A phenylalanine sits in a loop at one side of this site on an anti-sigma factor antagonist from Spirochaetota. The rest of the surface offers a helical face, a run of serines and several charged side chains, and the binder facing it is a nanobody. Every structure and outcome here is computed, with nothing measured at the bench.

The target sequence: MDNINIAKDVRPGCVLLTVTGAVSSYTYGEFESRVHGALKENHVVLDLSGVTAMSSSGLGVLISAYDEGLKYQRRLCILNPSESVRRAIELTGFSEMFTVIKSLDELD

The starting nanobody: QLQLVESGGGLVQAGGSLRLSCTASGSVSDVGWFRQGPGKEREFVAYIFEDLNFIYYADSVKGRFTISRDNAKNTLYLQMNSLKSEDTAVYYCAAEESDDLDLEVWGKGTRVTVSS

Structure prediction before any mutation:
Amino acid sequence: MDNINIAKDVRPGCVLLTVTGAVSSYTYGEFESRVHGALKENHVVLDLSGVTAMSSSGLGVLISAYDEGLKYQRRLCILNPSESVRRAIELTGFSEMFTVIKSLDELD
Amino acid sequence: QLQLVESGGGLVQAGGSLRLSCTASGSVSDVGWFRQGPGKEREFVAYIFEDLNFIYYADSVKGRFTISRDNAKNTLYLQMNSLKSEDTAVYYCAAEESDDLDLEVWGKGTRVTVSS
């Protein structure tokens, strides 16, 4: 059974979500709820370094969250995507859509 | 093994329309269309995220292309209207199997040529 863990850290100017585990057809709902919920609070940074697998459902959440963030004039940034996440993004050709950073220092 | 077969490609004049089909040998979950133009990298066109009830289009095709599916026939469609020379490409369908999160299956592609 796939597991996902999402830790939330409210920071000045953004909400940091640290995601560990698989983003799959079994776990995408929690991922979606947490990401969209955070976007209603502030700009969101997703630390995806601990993501072990990213399905098309997970990519769909990222895309929908990006579009939803535009409604609130809020950004969605990806911090340190794992190899699995990077491959998934590159496979679909969406790599130019997302802001990818290597550390939180890049936000300023 | 899941197989995807595209059809409906051909030569069409700019401003024209064409409808592509992709028939799957079995049930698929998330499914969509990609294309590769001459000398270009493969790019996303349109995709159905089944569980999210969400359809996403590339900006270059929004308002001109419509993706749909007929689950009874295991068939995905791409209706392409107001075609431009820039739409010239080999079009591929790709799908994730309903029960396998890590498999991506691609068709052989169907060629679309838009003449000016």

Numbering runs sequentially along each chain, without an antibody scheme. Replacements are always in the binder, and each variant is compared with its parent, the best design so far.

## Positions 51, 54 and 101

What does D51->G + F54->Y + L101->V do? It gives a better predicted binder, which becomes the parent. Binder Y54 keeps the packing on target I63 and S64, and its hydroxyl adds a hydrogen bond to D67. Where L101 leaned on target S24, V101 meets S55 and A88 and pairs its backbone with that of M54. G51 gives up packing on target Y28 but keeps the backbone hydrogen bond. No single replacement can claim the gain.

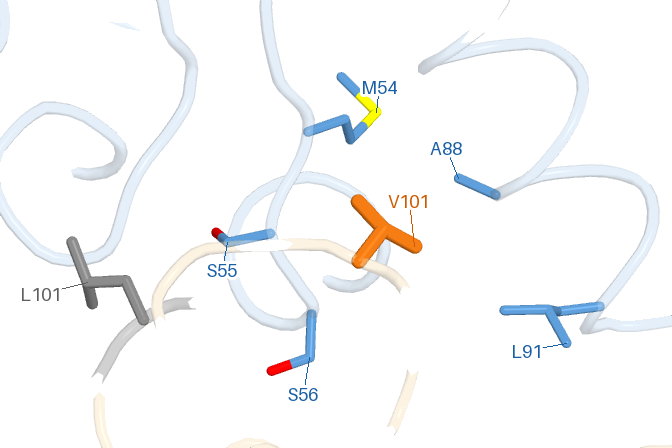
L101->V near target M54, S55 and A88, with the old binder overlaid on the new pose, the old side chain gray, the new one orange and target residues blue. Here and below, any dashes link polar atoms that lie close in one sampled model; the text follows the consensus of the predictions, so the two can differ.

## Position 56 and the long loop

How does Y56->W + E96->Y + D99->S + D100->M fare? It ranks worse. Binder W56 still touches target I63 and F94 but loses M97. Y96 lacks the glutamate's hydrogen bonds to target S56, and S99 loses the aspartate's bond to target S25. Position 100 hardly reaches the target either way. Lost polar contacts are a plausible cause.

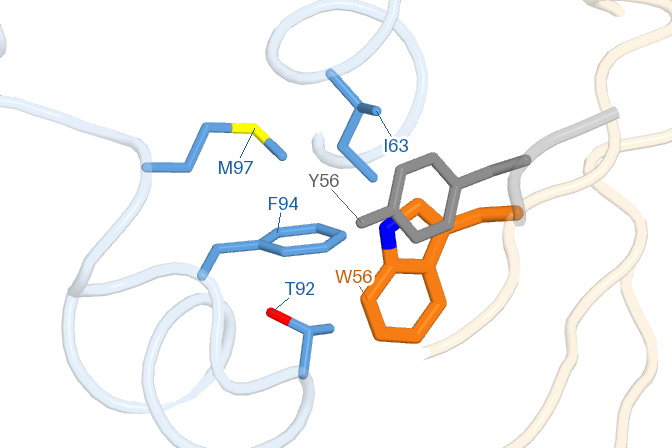
Y56->W beside target I63, T92, F94 and M97.

## Two glutamates

What about E96->V + E104->Q? The pair is predicted to be beneficial and is carried forward. Binder V96 rests on target S56 without the old hydrogen bonds, while Q104 reaches target T92, where the glutamate had no stable partner. Nearby, binder F34 and Y47 gain contact with target F94 as binder Y56 loses it. Burying a carboxylate costs favorable interactions with water, so shedding these charges may outweigh the lost bonds.

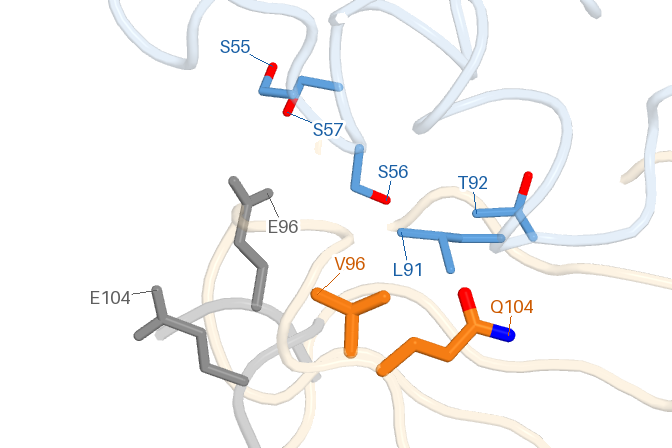
E96->V + E104->Q with target S55, S56, S57, L91 and T92.

## Positions 52, 96, 102 and 104

Does L52->I + V96->Q + D102->E + Q104->L help? This variant is a poorer predicted binder. Binder I52 adds contact with target S57, Q96 hydrogen-bonds to S56, and E102 keeps the salt bridge to R87 while reaching L91. However, binder L104 lets go of target T92, and F34 slips off G93 and F94. Those losses may matter more than the gains.

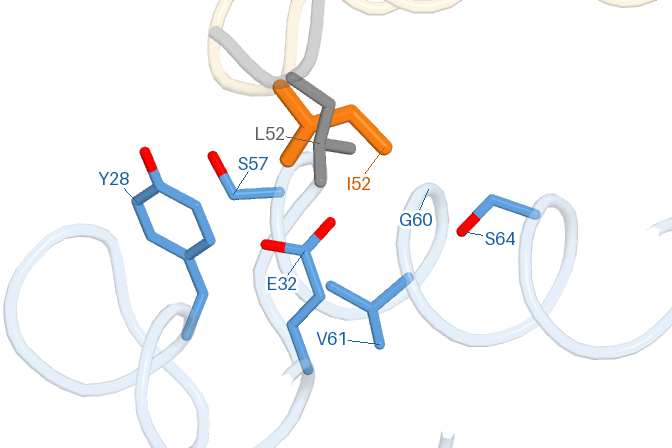
L52->I among target Y28, S57, G60 and V61.

## Two rings and two aspartates

What follows from F49->Y + Y54->R + D99->E + D102->S? The variant ranks far worse, and no reliable complex is predicted. In the parent, binder F49 lies against target G60, I63 and F94, Y54 bonds to D67, and D102 pairs with R87. Binder D99 is by now hydrogen-bonded to target S25, S55, S56 and S57. Even glutamate, with the same charge, may be too long for that arrangement, though any of these replacements could be responsible.

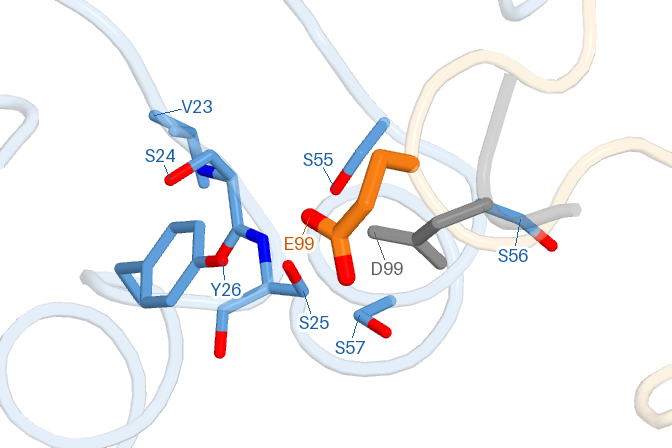
D99->E, overlaid on the parent's pose, near target S25, S55, S56 and S57.

## Positions 52 and 99

How does L52->F + D99->V compare? It is predicted to bind far more weakly, with no dependable placement on the target. Valine's side chain cannot accept hydrogen bonds from the target's serines as D99 does. Phenylalanine may also be too bulky for the spot that binder L52 fills against target Y28, G60 and V61.

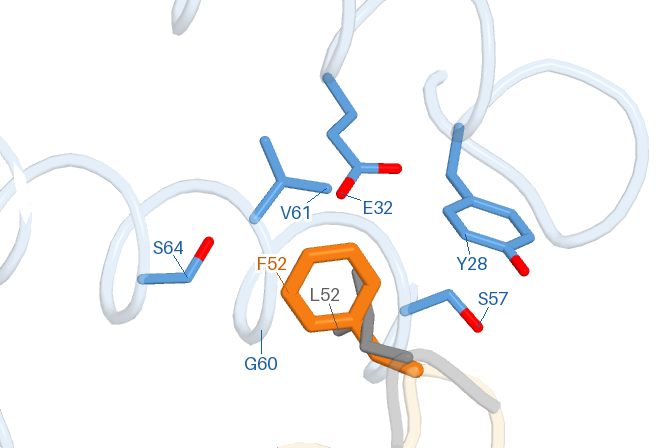
L52->F beside target Y28, G60 and V61.

## Positions 54 and 99

What happens with Y54->M + D99->R? The combination is predicted to be strongly deleterious. Binder M54 touches target G60 and S64 but loses the hydrogen bond to D67. R99 finds no lasting contact in place of the aspartate's network, and binder V101 comes away from target S56 and A88. A long, positive side chain probably suits this cluster of hydrogen-bond donors badly.

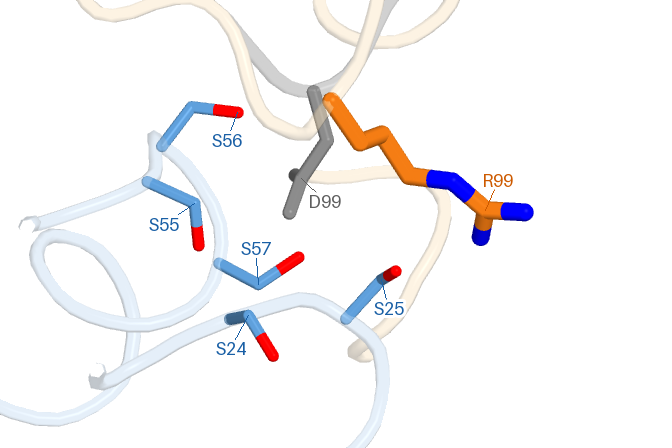
D99->R near target S24, S25, S55, S56 and S57.

## A pair of glutamines

Where does L52->Q + V101->Q land? It ranks far worse, and its binding geometry is unresolved. Both parent residues cover largely nonpolar surface: binder L52 on target Y28, G60 and V61, and binder V101 on target S56, A88 and T92. Amides placed there would probably lose water without finding good replacement partners.

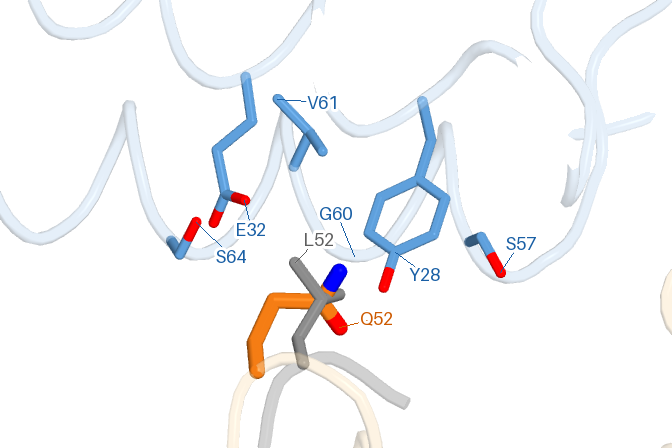
L52->Q with target Y28, G60 and V61.

## Positions 30, 52, 97 and 104

Is D30->S + L52->I + E97->K + Q104->I an improvement? It is predicted to bind more weakly. Binder S30 keeps the hydrogen bond to target S56, I52 and I104 keep their predecessors' partners, and position 97 stays out of steady contact. Binder Y47 does lose target F94, but otherwise the contacts offer little explanation.

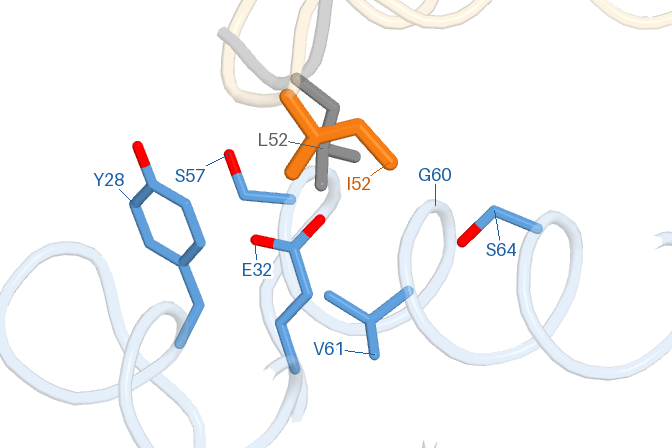
L52->I against target Y28, G60 and V61.

## Positions 30, 49, 99 and 102

What comes of D30->N + F49->L + D99->L + D102->G? The result is a far poorer predicted binder, with no trustworthy pose. Leucine cannot reproduce the side-chain hydrogen bonds of binder D99, and glycine cannot form a salt bridge with target R87. The ring facing target I63 and F94 is also gone, so the blame cannot be narrowed down.

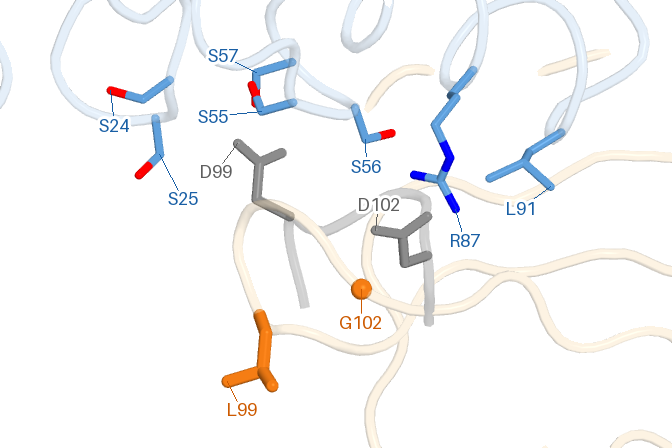
D99->L + D102->G, overlaid on the parent's pose, with target S25, S55, S56, S57 and R87.

## A pair of tyrosines

How about D30->Y + D102->Y? It ranks far worse. Binder Y30 loses the hydrogen bond to target S56, and Y102 lies against target R87 without the aspartate's complementary charge. Binder F34 and F49 both leave target F94, suggesting that the larger side chains disturb the fit across the site.

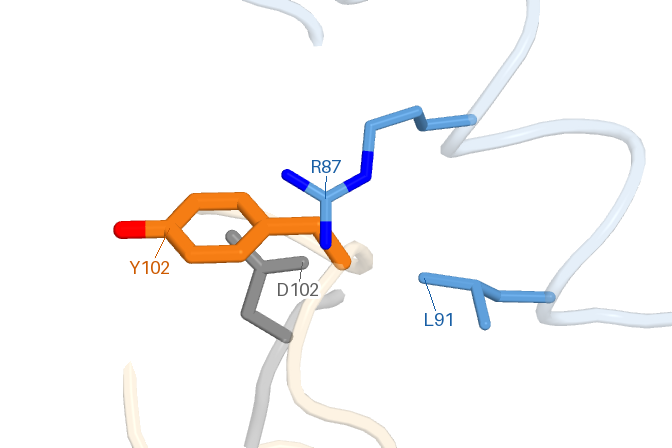
D102->Y beside target R87 and L91.

## Positions 98 and 103

Does S98->N + L103->S make a difference? It is predicted to bind more tightly and becomes the parent. Neither position has a stable target contact before or after, while binder F34 loses target T92 and V96 loses target S56. The contacts do not explain the gain, although an effect on the shape of the binder's long loop is possible.

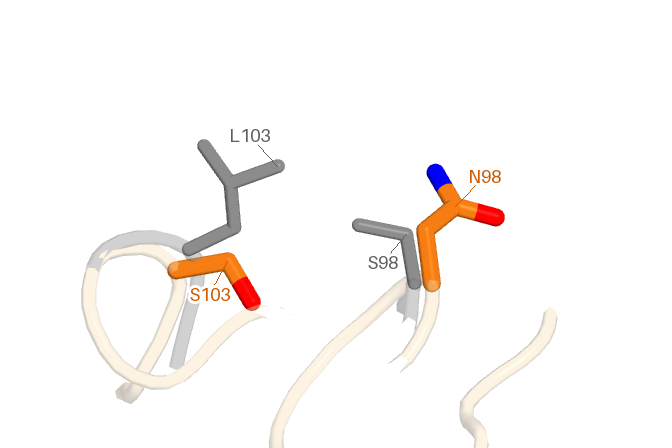
S98->N + L103->S, with no target residue near enough to draw.

## Positions 30, 56, 99 and 101

What does D30->H + Y56->L + D99->S + V101->M bring? It is predicted to be strongly deleterious, and the complex is too uncertain to interpret. Binder D30, D99 and V101 all meet target S56 in the parent, so this variant probably disrupts that spot from several sides. It also removes the binder tyrosine that covers target I63, D67 and M97.

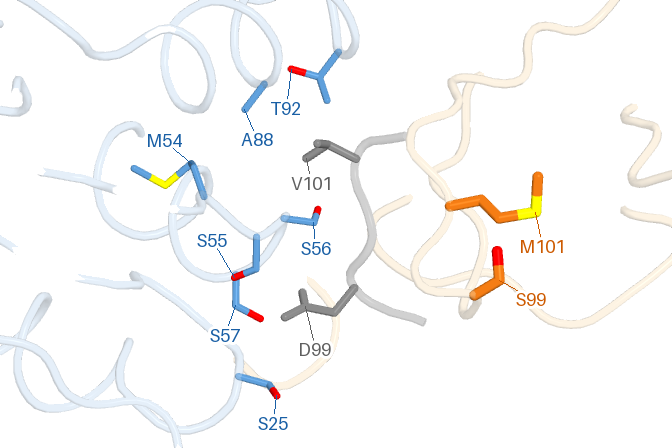
V101->M + D99->S, overlaid on the parent's pose, near target S55, S56, S57, A88 and T92.

## Positions 29, 52, 53 and 102

How does S29->F + L52->I + N53->G + D102->E turn out? It ranks better, and all four replacements are kept. The longer binder E102 preserves the salt bridge to target R87 and adds packing on R87 and L91. I52 keeps leucine's partners, F29 only grazes target S57, and G53 makes no stable contact. The added packing may help, but I52 and E102 also appeared together in a poorer variant, so the accompanying replacements seem to matter.

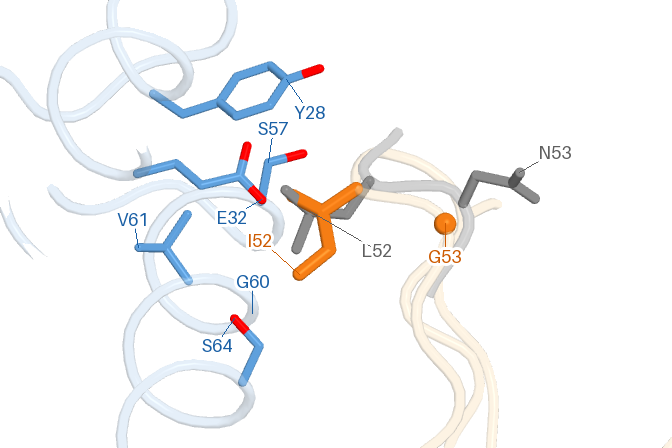
L52->I + N53->G near target Y28, G60 and V61.

## Positions 99 and 101

What is the effect of D99->H + V101->Y? The variant is predicted to bind far more weakly. Binder Y101 spreads over target M54, L59, R87, A88 and T92 and bonds to the backbone of S84. H99, however, holds target S56 only through its own backbone, and the bonds to S55 and S57 vanish. Broader packing apparently cannot make up for that network, or the tyrosine itself crowds the site.

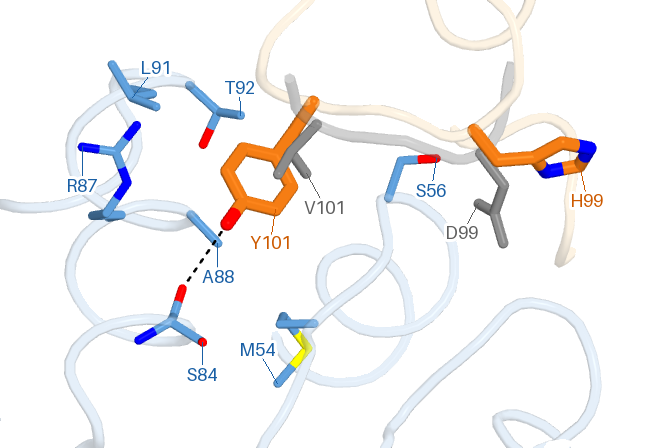
V101->Y + D99->H among target M54, S56, S84, R87, A88 and T92.

## Positions 28, 31, 97 and 104

Where does V28->T + V31->S + E97->K + Q104->I rank? It is predicted to be neutral, so the parent stays. Binder positions 28, 31 and 97 have no lasting target contact in either form, and I104 covers target L91 and T92 as glutamine does. That fits a role in packing for position 104, with little need for the amide.

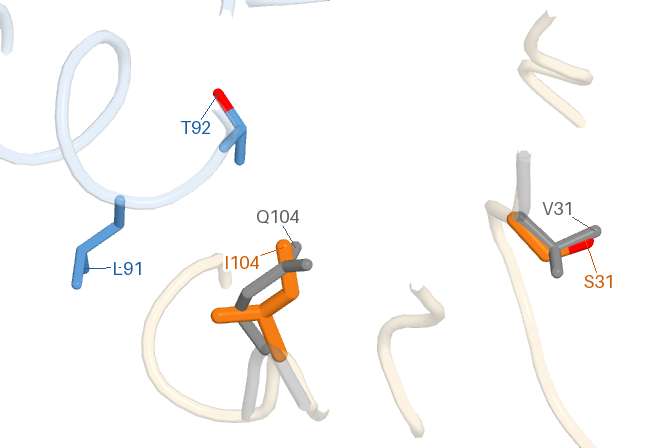
Q104->I + V31->S with target L91 and T92.

## What this target wants

The best design combines S29->F + D51->G + L52->I + N53->G + F54->Y + E96->V + S98->N + L101->V + D102->E + L103->S + E104->Q. It ranks far better than the starting nanobody, and its interface is predicted with confidence.

Its sequence: QLQLVESGGGLVQAGGSLRLSCTASGSVFDVGWFRQGPGKEREFVAYIFEGIGYIYYADSVKGRFTISRDNAKNTLYLQMNSLKSEDTAVYYCAAVENDDVESQVWGKGTRVTVSS

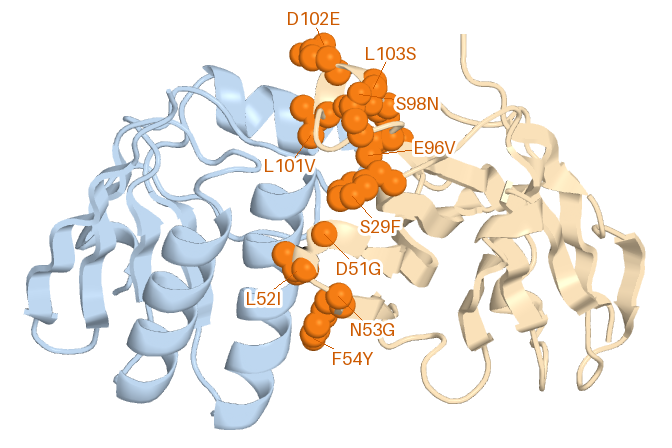
The whole final complex, with the target pale blue, the binder pale orange and side chains that differ from the start as orange spheres.

The predictions favor short acidic side chains at the target's serines: binder D99 bonding to S55, S56 and S57, with binder D30 also reaching S56. Every variant that replaces either ranks worse, although neither is ever changed alone. Opposite target R87, they favor an acid at binder position 102.

Around target F94, the favored surface is aromatic, supplied by binder F34, F44, Y47 and F49. Binder Y56 extends it over target I63 and M97, and binder Y54 adds a hydrogen bond to target D67. Modest aliphatic side chains suit the other patches: leucine or isoleucine at binder position 52 against target Y28, G60 and V61, and valine at 101 against A88 and T92. At binder position 104, glutamine or isoleucine can cover target T92.

The predictions argue against bulky or positive side chains at the serine cluster, rings or amides at binder positions 52 and 101, and combinations that pull the aromatic cluster off target F94. Extra contacts do not reliably improve predicted binding when they come at the expense of these features.